# Designing a minibinder against a Bacillota protein

The target was the large polyvalent protein associated domain-containing protein from Bacillota.

Target sequence: MTSIYYQANRSYPLTQSEQEQVAQILKECEKSYPFPERGEALRQYSYDPADPACIFSGSAKLPYPYDDDDETMEMQTEALFFLIEWLTSVRRVIPDAQWDASLEDVELIWDEENGYRLMTNEEYEDYY

Starting binder, 63 residues: PSVAENYYKARDYFRNVQFDEEDKREFLRIAQGLSFNPRLTEEEAQAIMAELEKIVARARAKQ

Computed backbone of the complex, before any changes:
């Protein structure tokens, strides 16, 4: 099972404007998600008042493989492009937060101009 | 172009090009090498991009 995980930390809560924009992005992401039967769009975990610095967190599941066939890999690739683009949109609403995002245990890379992407092979070898 | 540049270019093609279903599936099958292959070299990424660009050219010719 392959998932994207994300968390934003900041010393003060989401403003009303940020809450509304994030909620709108998550709603549209869910409506547009191409594989709702086999995976999950960006989800937001419930706010935990015991960890008030975590102002946004969640996960999204890439489509489940029933078999290791080409169709499953194609769906996962499409979902990855989709989910990473939408996560980029959420981060741009809260750009001053400290973000952590990963595909499983592997950190996603943030580029201010282009948004999130996977690590290159060279980056992975340098980091891990 | 770097591996990262090729990744973003593939993403931009997928976002912006209108594919029929056959071309879309072929594009995604080939593009998975940019997304899920942590061993990818720059030469391999350029080879994948060349194949993706053939599919993009074919899709645009159908428009």
């Amino acid at each position: 099972m392959t998932s994207i995980y994300y968390q934003a930390n900041r010393s003060y809560p989401l403003t009303q404007s940020e809450q509304e924009q994030v909620a709108q992005i998550l709603k549209e992401c869910e409506k547009s998600y191409p594989f709702p039967e086999r995976g999950e769009a960006l989800r937001q975990y419930s706010y935990d008042p015991a960890d008030p610095a975590c102002i946004f967190s969640g996960s999204a599941k890439l489509p489940y493989p029933y078999d290791d066939d080409d169709e499953t890999m194609e769906m996962q690739t499409e979902a990855l492009f989709f989910l990473i683009e939408w996560l980029t949109s959420v981060r741009r609403v809260i750009p001053d937060a400290q973000w952590d995002a990963s595909l499983e245990d592997v950190e996603l890379i943030w580029d201010e101009e282009n948004g999130y992407r996977l690590m290159t092979n060279e980056e992975y070898e340098d980091y891990y | 172009p770097s591996v990262a540049e090729n990744y973003y270019k593939a993403r931009d093609y997928f976002r912006n090009v209108q594919f029929d279903e056959e071309d879309k599936r072929e594009f995604l099958r080939i593009a998975q090498g940019l997304s899920f292959n942590p061993r990818l070299t720059e030469e391999e990424a350029q080879a994948i991009m060349a194949e993706l660009e053939k599919i993009v050219a074919r899709a645009r010719a159908k428009q």

All structures and binding outcomes described here were predicted by a computational model, and none was measured.

## The helices facing target F81

The first mutant carried L28R, in the binder's second helix, and by the model's reckoning it was a far weaker binder than its parent, the starting design. L28 had rested against target E74, T77, E78 and F81, whereas the mutant could not be placed on the target with confidence. The nearby glutamates might seem to invite an arginine, but this site probably needed a nonpolar side chain to fit against the threonine and the aromatic ring.

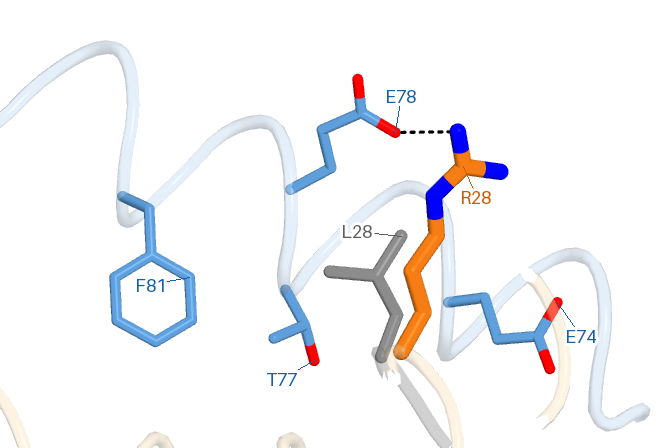
L28R beside target E74, T77, E78 and F81, with the old side chain in gray, the new one in orange and target residues in blue. Only one of the repeated predictions is pictured each time, with dashes for its possible hydrogen bonds; the text goes by what most predictions agree on, which may be fewer bonds.

With F14V, in the first helix, the binder likely ranked below the parent. F14 had lain against target E78 and F81, and no reliable bound arrangement emerged without it. Valine is also hydrophobic, but it was presumably too short to cover the surface that the phenylalanine ring had reached.

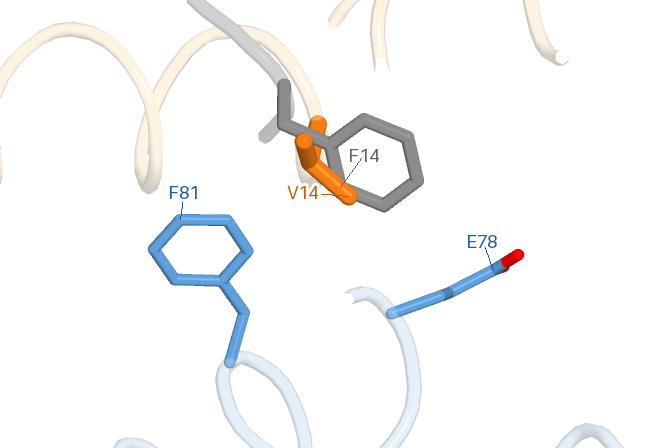
F14V with target E78 and F81.

Y8E, also in the first helix, was evaluated for its effect on binding, and the prediction was unfavorable. Y8 had touched target N114 and R117 and formed a hydrogen bond to the backbone of G115. Glutamate could in principle pair with R117, but the mutant's position on the target was uncertain, suggesting that charge did not make up for the tyrosine's ring and hydroxyl.

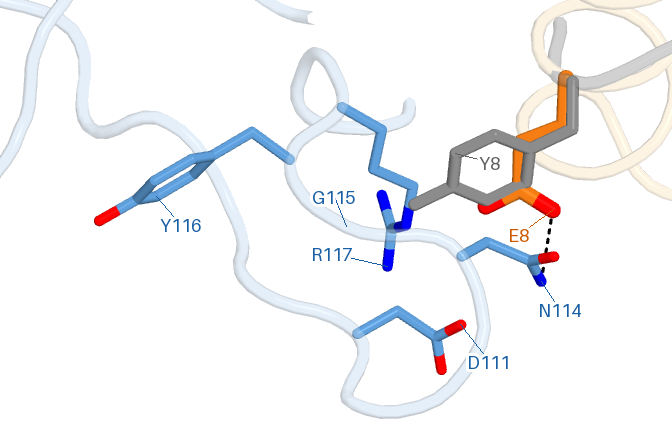
Y8E with target D111, N114, G115, Y116 and R117.

## The second helix and the loop beyond it

The L40V mutant's predicted engagement with the target intensified greatly, and it became the parent. L40, in a binder loop, had only grazed target N121, and the smaller valine kept no consistent contact with the target. Elsewhere, binder R11 came to rest against target E85. An indirect effect on how the binder sat was possible, but the contacts at position 40 did not explain the gain.

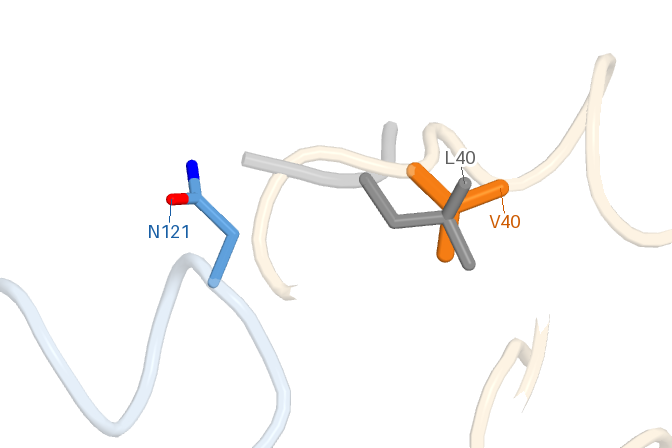
L40V with target N121.

Adding Q32W, in the second helix, gave what the model judged a stronger binder than the parent. Like the glutamine, the tryptophan leaned on target M73, and it added a hydrogen bond to target Q76. Its broad ring and NH donor plausibly suited a site with methionine next to a polar amide. Binder L28 also gained a backbone hydrogen bond to target T77, and binder R29 met target D70, while binder F36 lost touch with target M73 and T77. The design carrying L40V and Q32W became the parent.

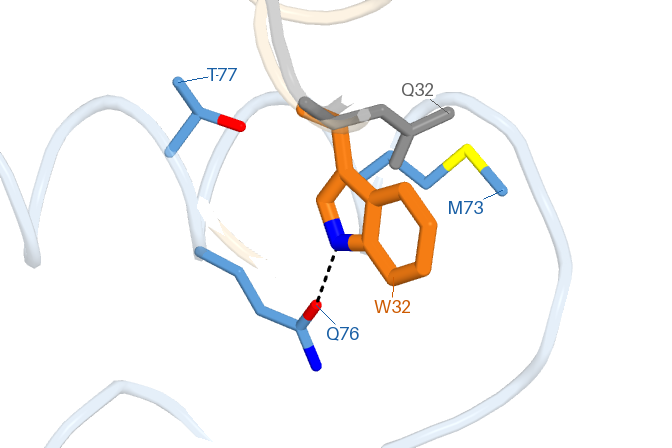
Q32W with target M73, Q76 and T77.

With F27I, in the same helix, the binder was expected to rank far below the parent. F27 had made only glancing contact with target F81, yet the model found no dependable placement for the mutant. So slight a contact hardly explained the loss. The ring may instead have supported the binder's own fold in a way that isoleucine could not.

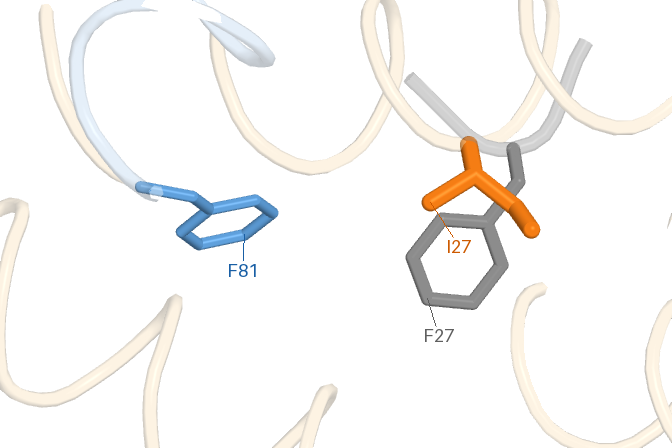
F27I laid onto the parent's pose, with target F81.

For S35M, farther along the second helix, the computed effect on binding was strongly unfavorable. S35 had sat just within reach of target T77, L80, F81 and L118, and methionine pressed directly against T77, L80 and F81. Closer contact therefore did not make a better design. Perhaps the small serine had allowed a fit that the longer side chain disturbed.

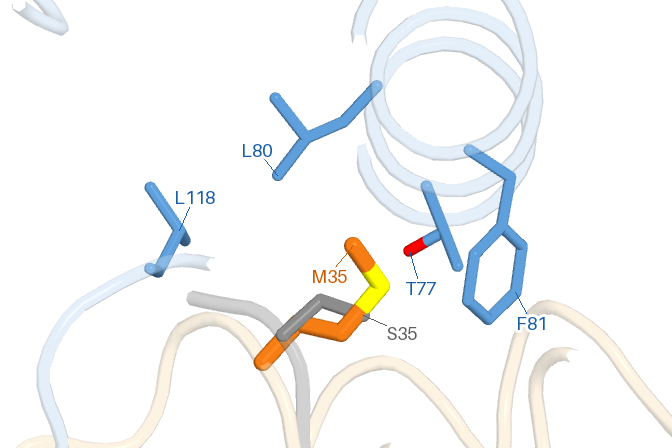
S35M with target T77, L80, F81 and L118.

## Charges on the first and third helices

The R15E mutant's engagement with the target likely faded sharply. R15, in the first helix, had formed a salt bridge with target E85. The new glutamate still touched E85, but now two negative charges sat together. Trading attraction for repulsion was the most natural explanation.

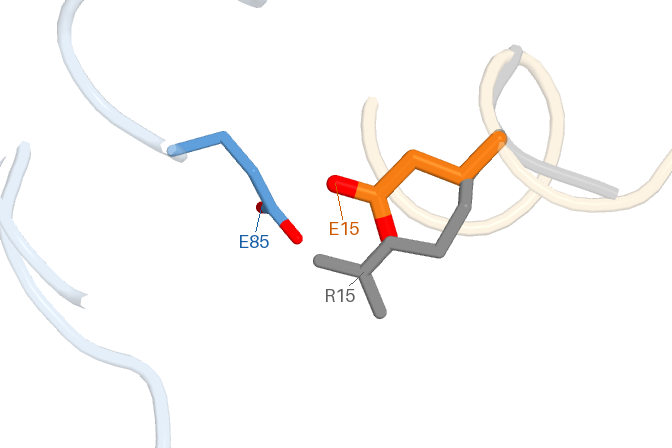
R15E with target E85.

By the model's estimate, the K54A mutant was about as good a binder as the parent. Neither lysine nor alanine at this third-helix position made lasting contact with the target, which probably explained why removing the charge mattered so little. The mutation was not carried forward.

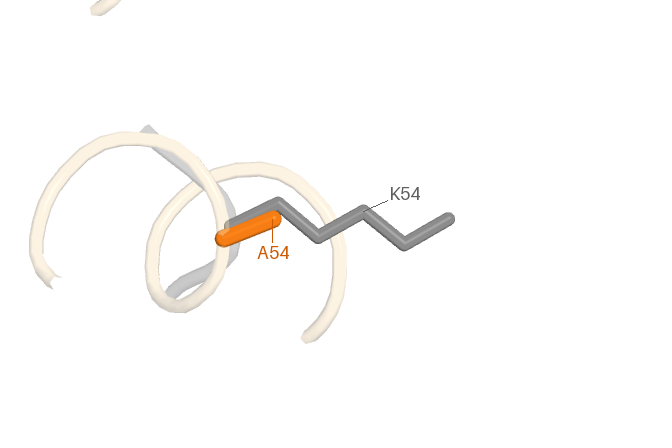
K54A, with no target residue close enough to be drawn.

With A4K, near the start of the first helix, the binder likely fell far below the parent. A4 had nestled against target R117, and lysine kept that contact while bringing its own positive charge close to the arginine. Binder Y8 also exchanged its hydrogen bond to the target's G115 backbone for one to R117. Repulsion and added bulk may both have unsettled this corner.

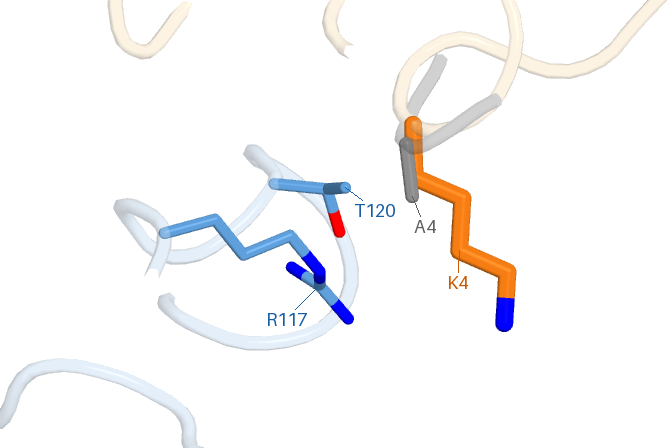
A4K with target R117 and T120.

## Around target E85 and F81

R11K, in the first helix, was assessed next, and the predicted effect on binding was unfavorable. In the parent, R11 lay against target F81 and E85, formed a salt bridge with E85 and donated a hydrogen bond to the backbone of target N114. Lysine preserved the F81 contact and the salt bridge but lost the hydrogen bond and the packing against E85, which binder R15 now picked up. Positive charge alone apparently did not replace arginine's branched head, which can reach several partners at once.

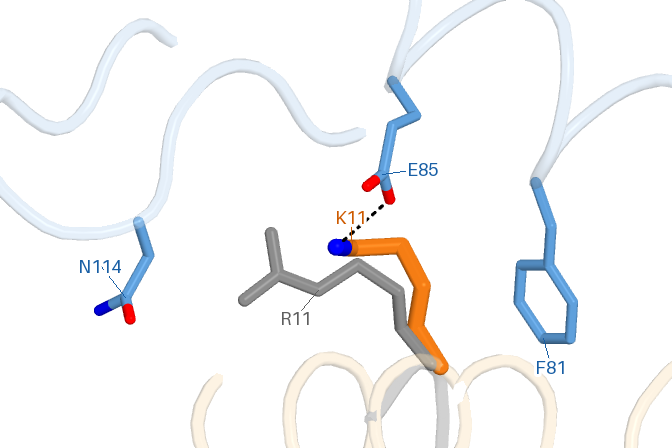
R11K with target F81, E85 and N114.

The R11M mutant's modelled hold on the target weakened greatly relative to the parent. Methionine touched target F81 and I84 but offered neither the salt bridge nor the hydrogen bond. Binder F36 regained contact with target T77, while binder L28 lost its backbone hydrogen bond to that residue. Nonpolar packing seemed a poor substitute for arginine's polar interactions.

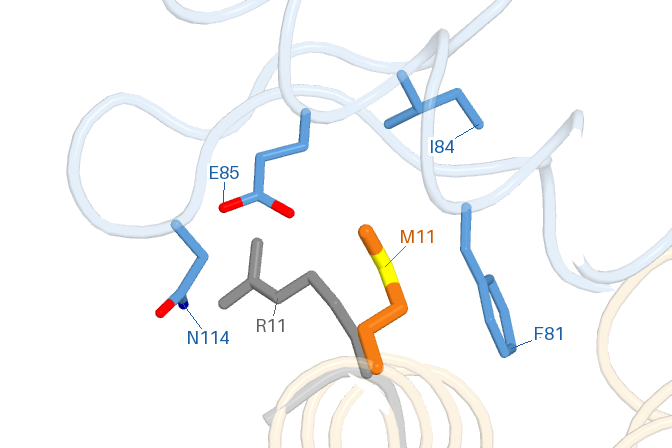
R11M with target F81, I84, E85 and N114.

Back in the second helix, the model rated the F27L mutant a much weaker binder than the parent. F27 had only brushed target F81, but with leucine there the complex could not be modelled reliably. Leucine generally suits helices better than isoleucine, so the similar outcomes pointed toward a need for phenylalanine's size or flat shape, possibly within the binder itself.

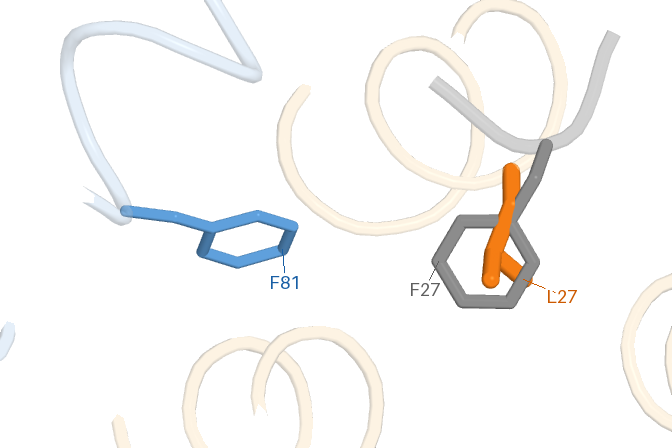
F27L superimposed on the parent's pose, with target F81.

With R11T, the binder's predicted standing was far below the parent's. Threonine retained only the contact with target F81, giving up those with E85 and N114, while binder F36 again touched target T77. Among the replacements for R11, lysine had kept the salt bridge and cost less than either neutral residue. That pattern suggested that both the charge and the reach to the target's backbone contributed.

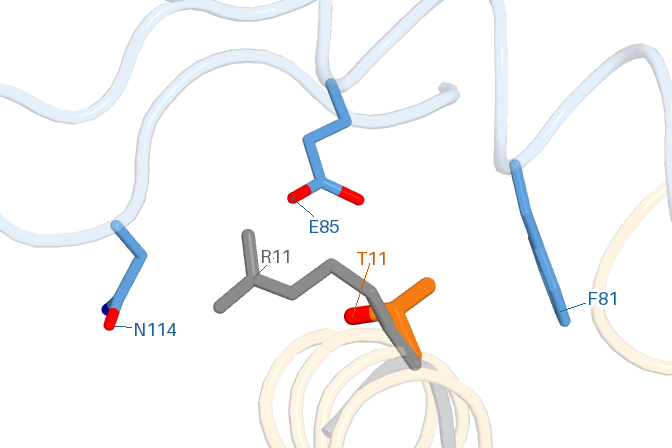
R11T with target F81, E85 and N114.

## The middle of the second helix

When L28V was evaluated for binding, the model's call was strongly unfavorable. In the parent, L28 touched target E74, T77, E78 and F81, and its backbone formed a hydrogen bond to T77. The mutant had no well-defined position on the target. Valine is nonpolar but shorter than leucine and less at home in a helix. Together with L28R, this implied that the site depended on shape as well as hydrophobicity.

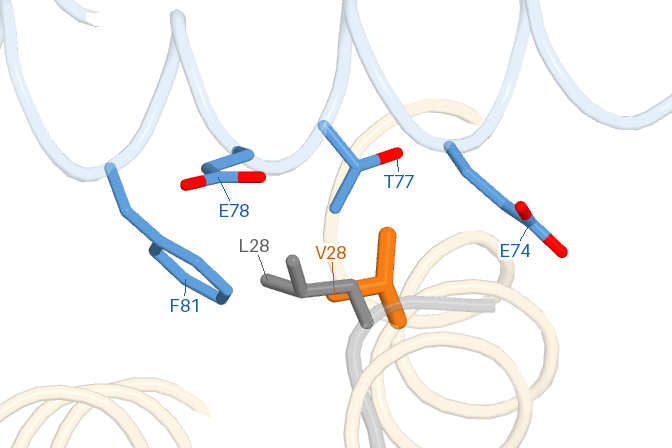
L28V with target E74, T77, E78 and F81.

The I30K mutant's engagement with the target likely remained about steady. Neither isoleucine nor lysine had a persistent partner on the target, so this position presumably had room for a charge without disturbing the interface. The parent was kept unchanged.

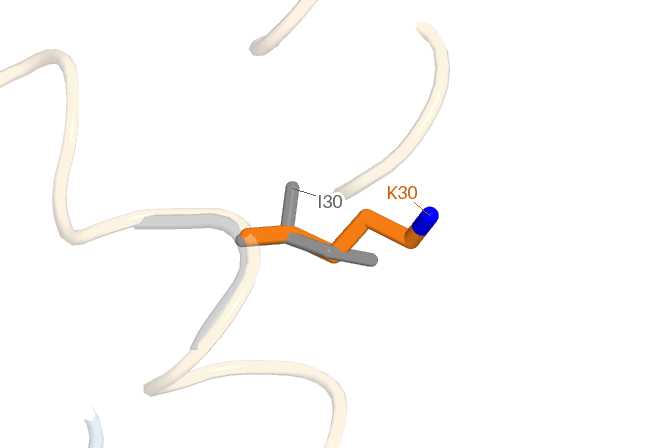
I30K, with no target residue near enough to appear.

## The interface as a whole

The best design carried L40V and Q32W, and it was predicted to be a far better binder than the starting design, with a confidently modelled interface.

Final sequence: PSVAENYYKARDYFRNVQFDEEDKREFLRIAWGLSFNPRVTEEEAQAIMAELEKIVARARAKQ

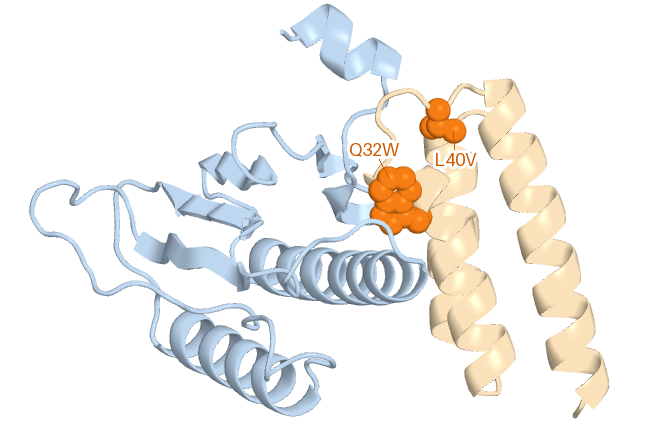
The whole final complex, with the target in pale blue, the binder in pale orange and the side chains changed by L40V and Q32W as orange spheres.

Most of the starting contacts survived. Among the differences, binder R29 formed its salt bridge with target D70 instead of E74, and binder P38 made a backbone-to-backbone hydrogen bond with target N121.

The predictions favored a closely fitted nonpolar center around target F81, supplied by the binder's aromatic F14 and its L28. Beside that center they favored arginine at binder positions 11 and 15, facing target E85, with R11 also reaching the target's N114 backbone. Tyrosine at binder position 8 suited the target strand from N114 to R117, and tryptophan at position 32 suited target M73 and Q76. They also favored V40 and F27 in the binder, although direct contacts accounted for neither preference.

Binder positions 30 and 54, away from the target, tolerated the mutations tried, while positions 4 and 35 fared better with their small alanine and serine. The changes to avoid, according to the predictions, were adding bulk at those small residues, removing the rings at binder positions 8, 14 or 27, shortening or charging L28, stripping R11 of its polar partners, and placing a like charge next to target E85 or R117.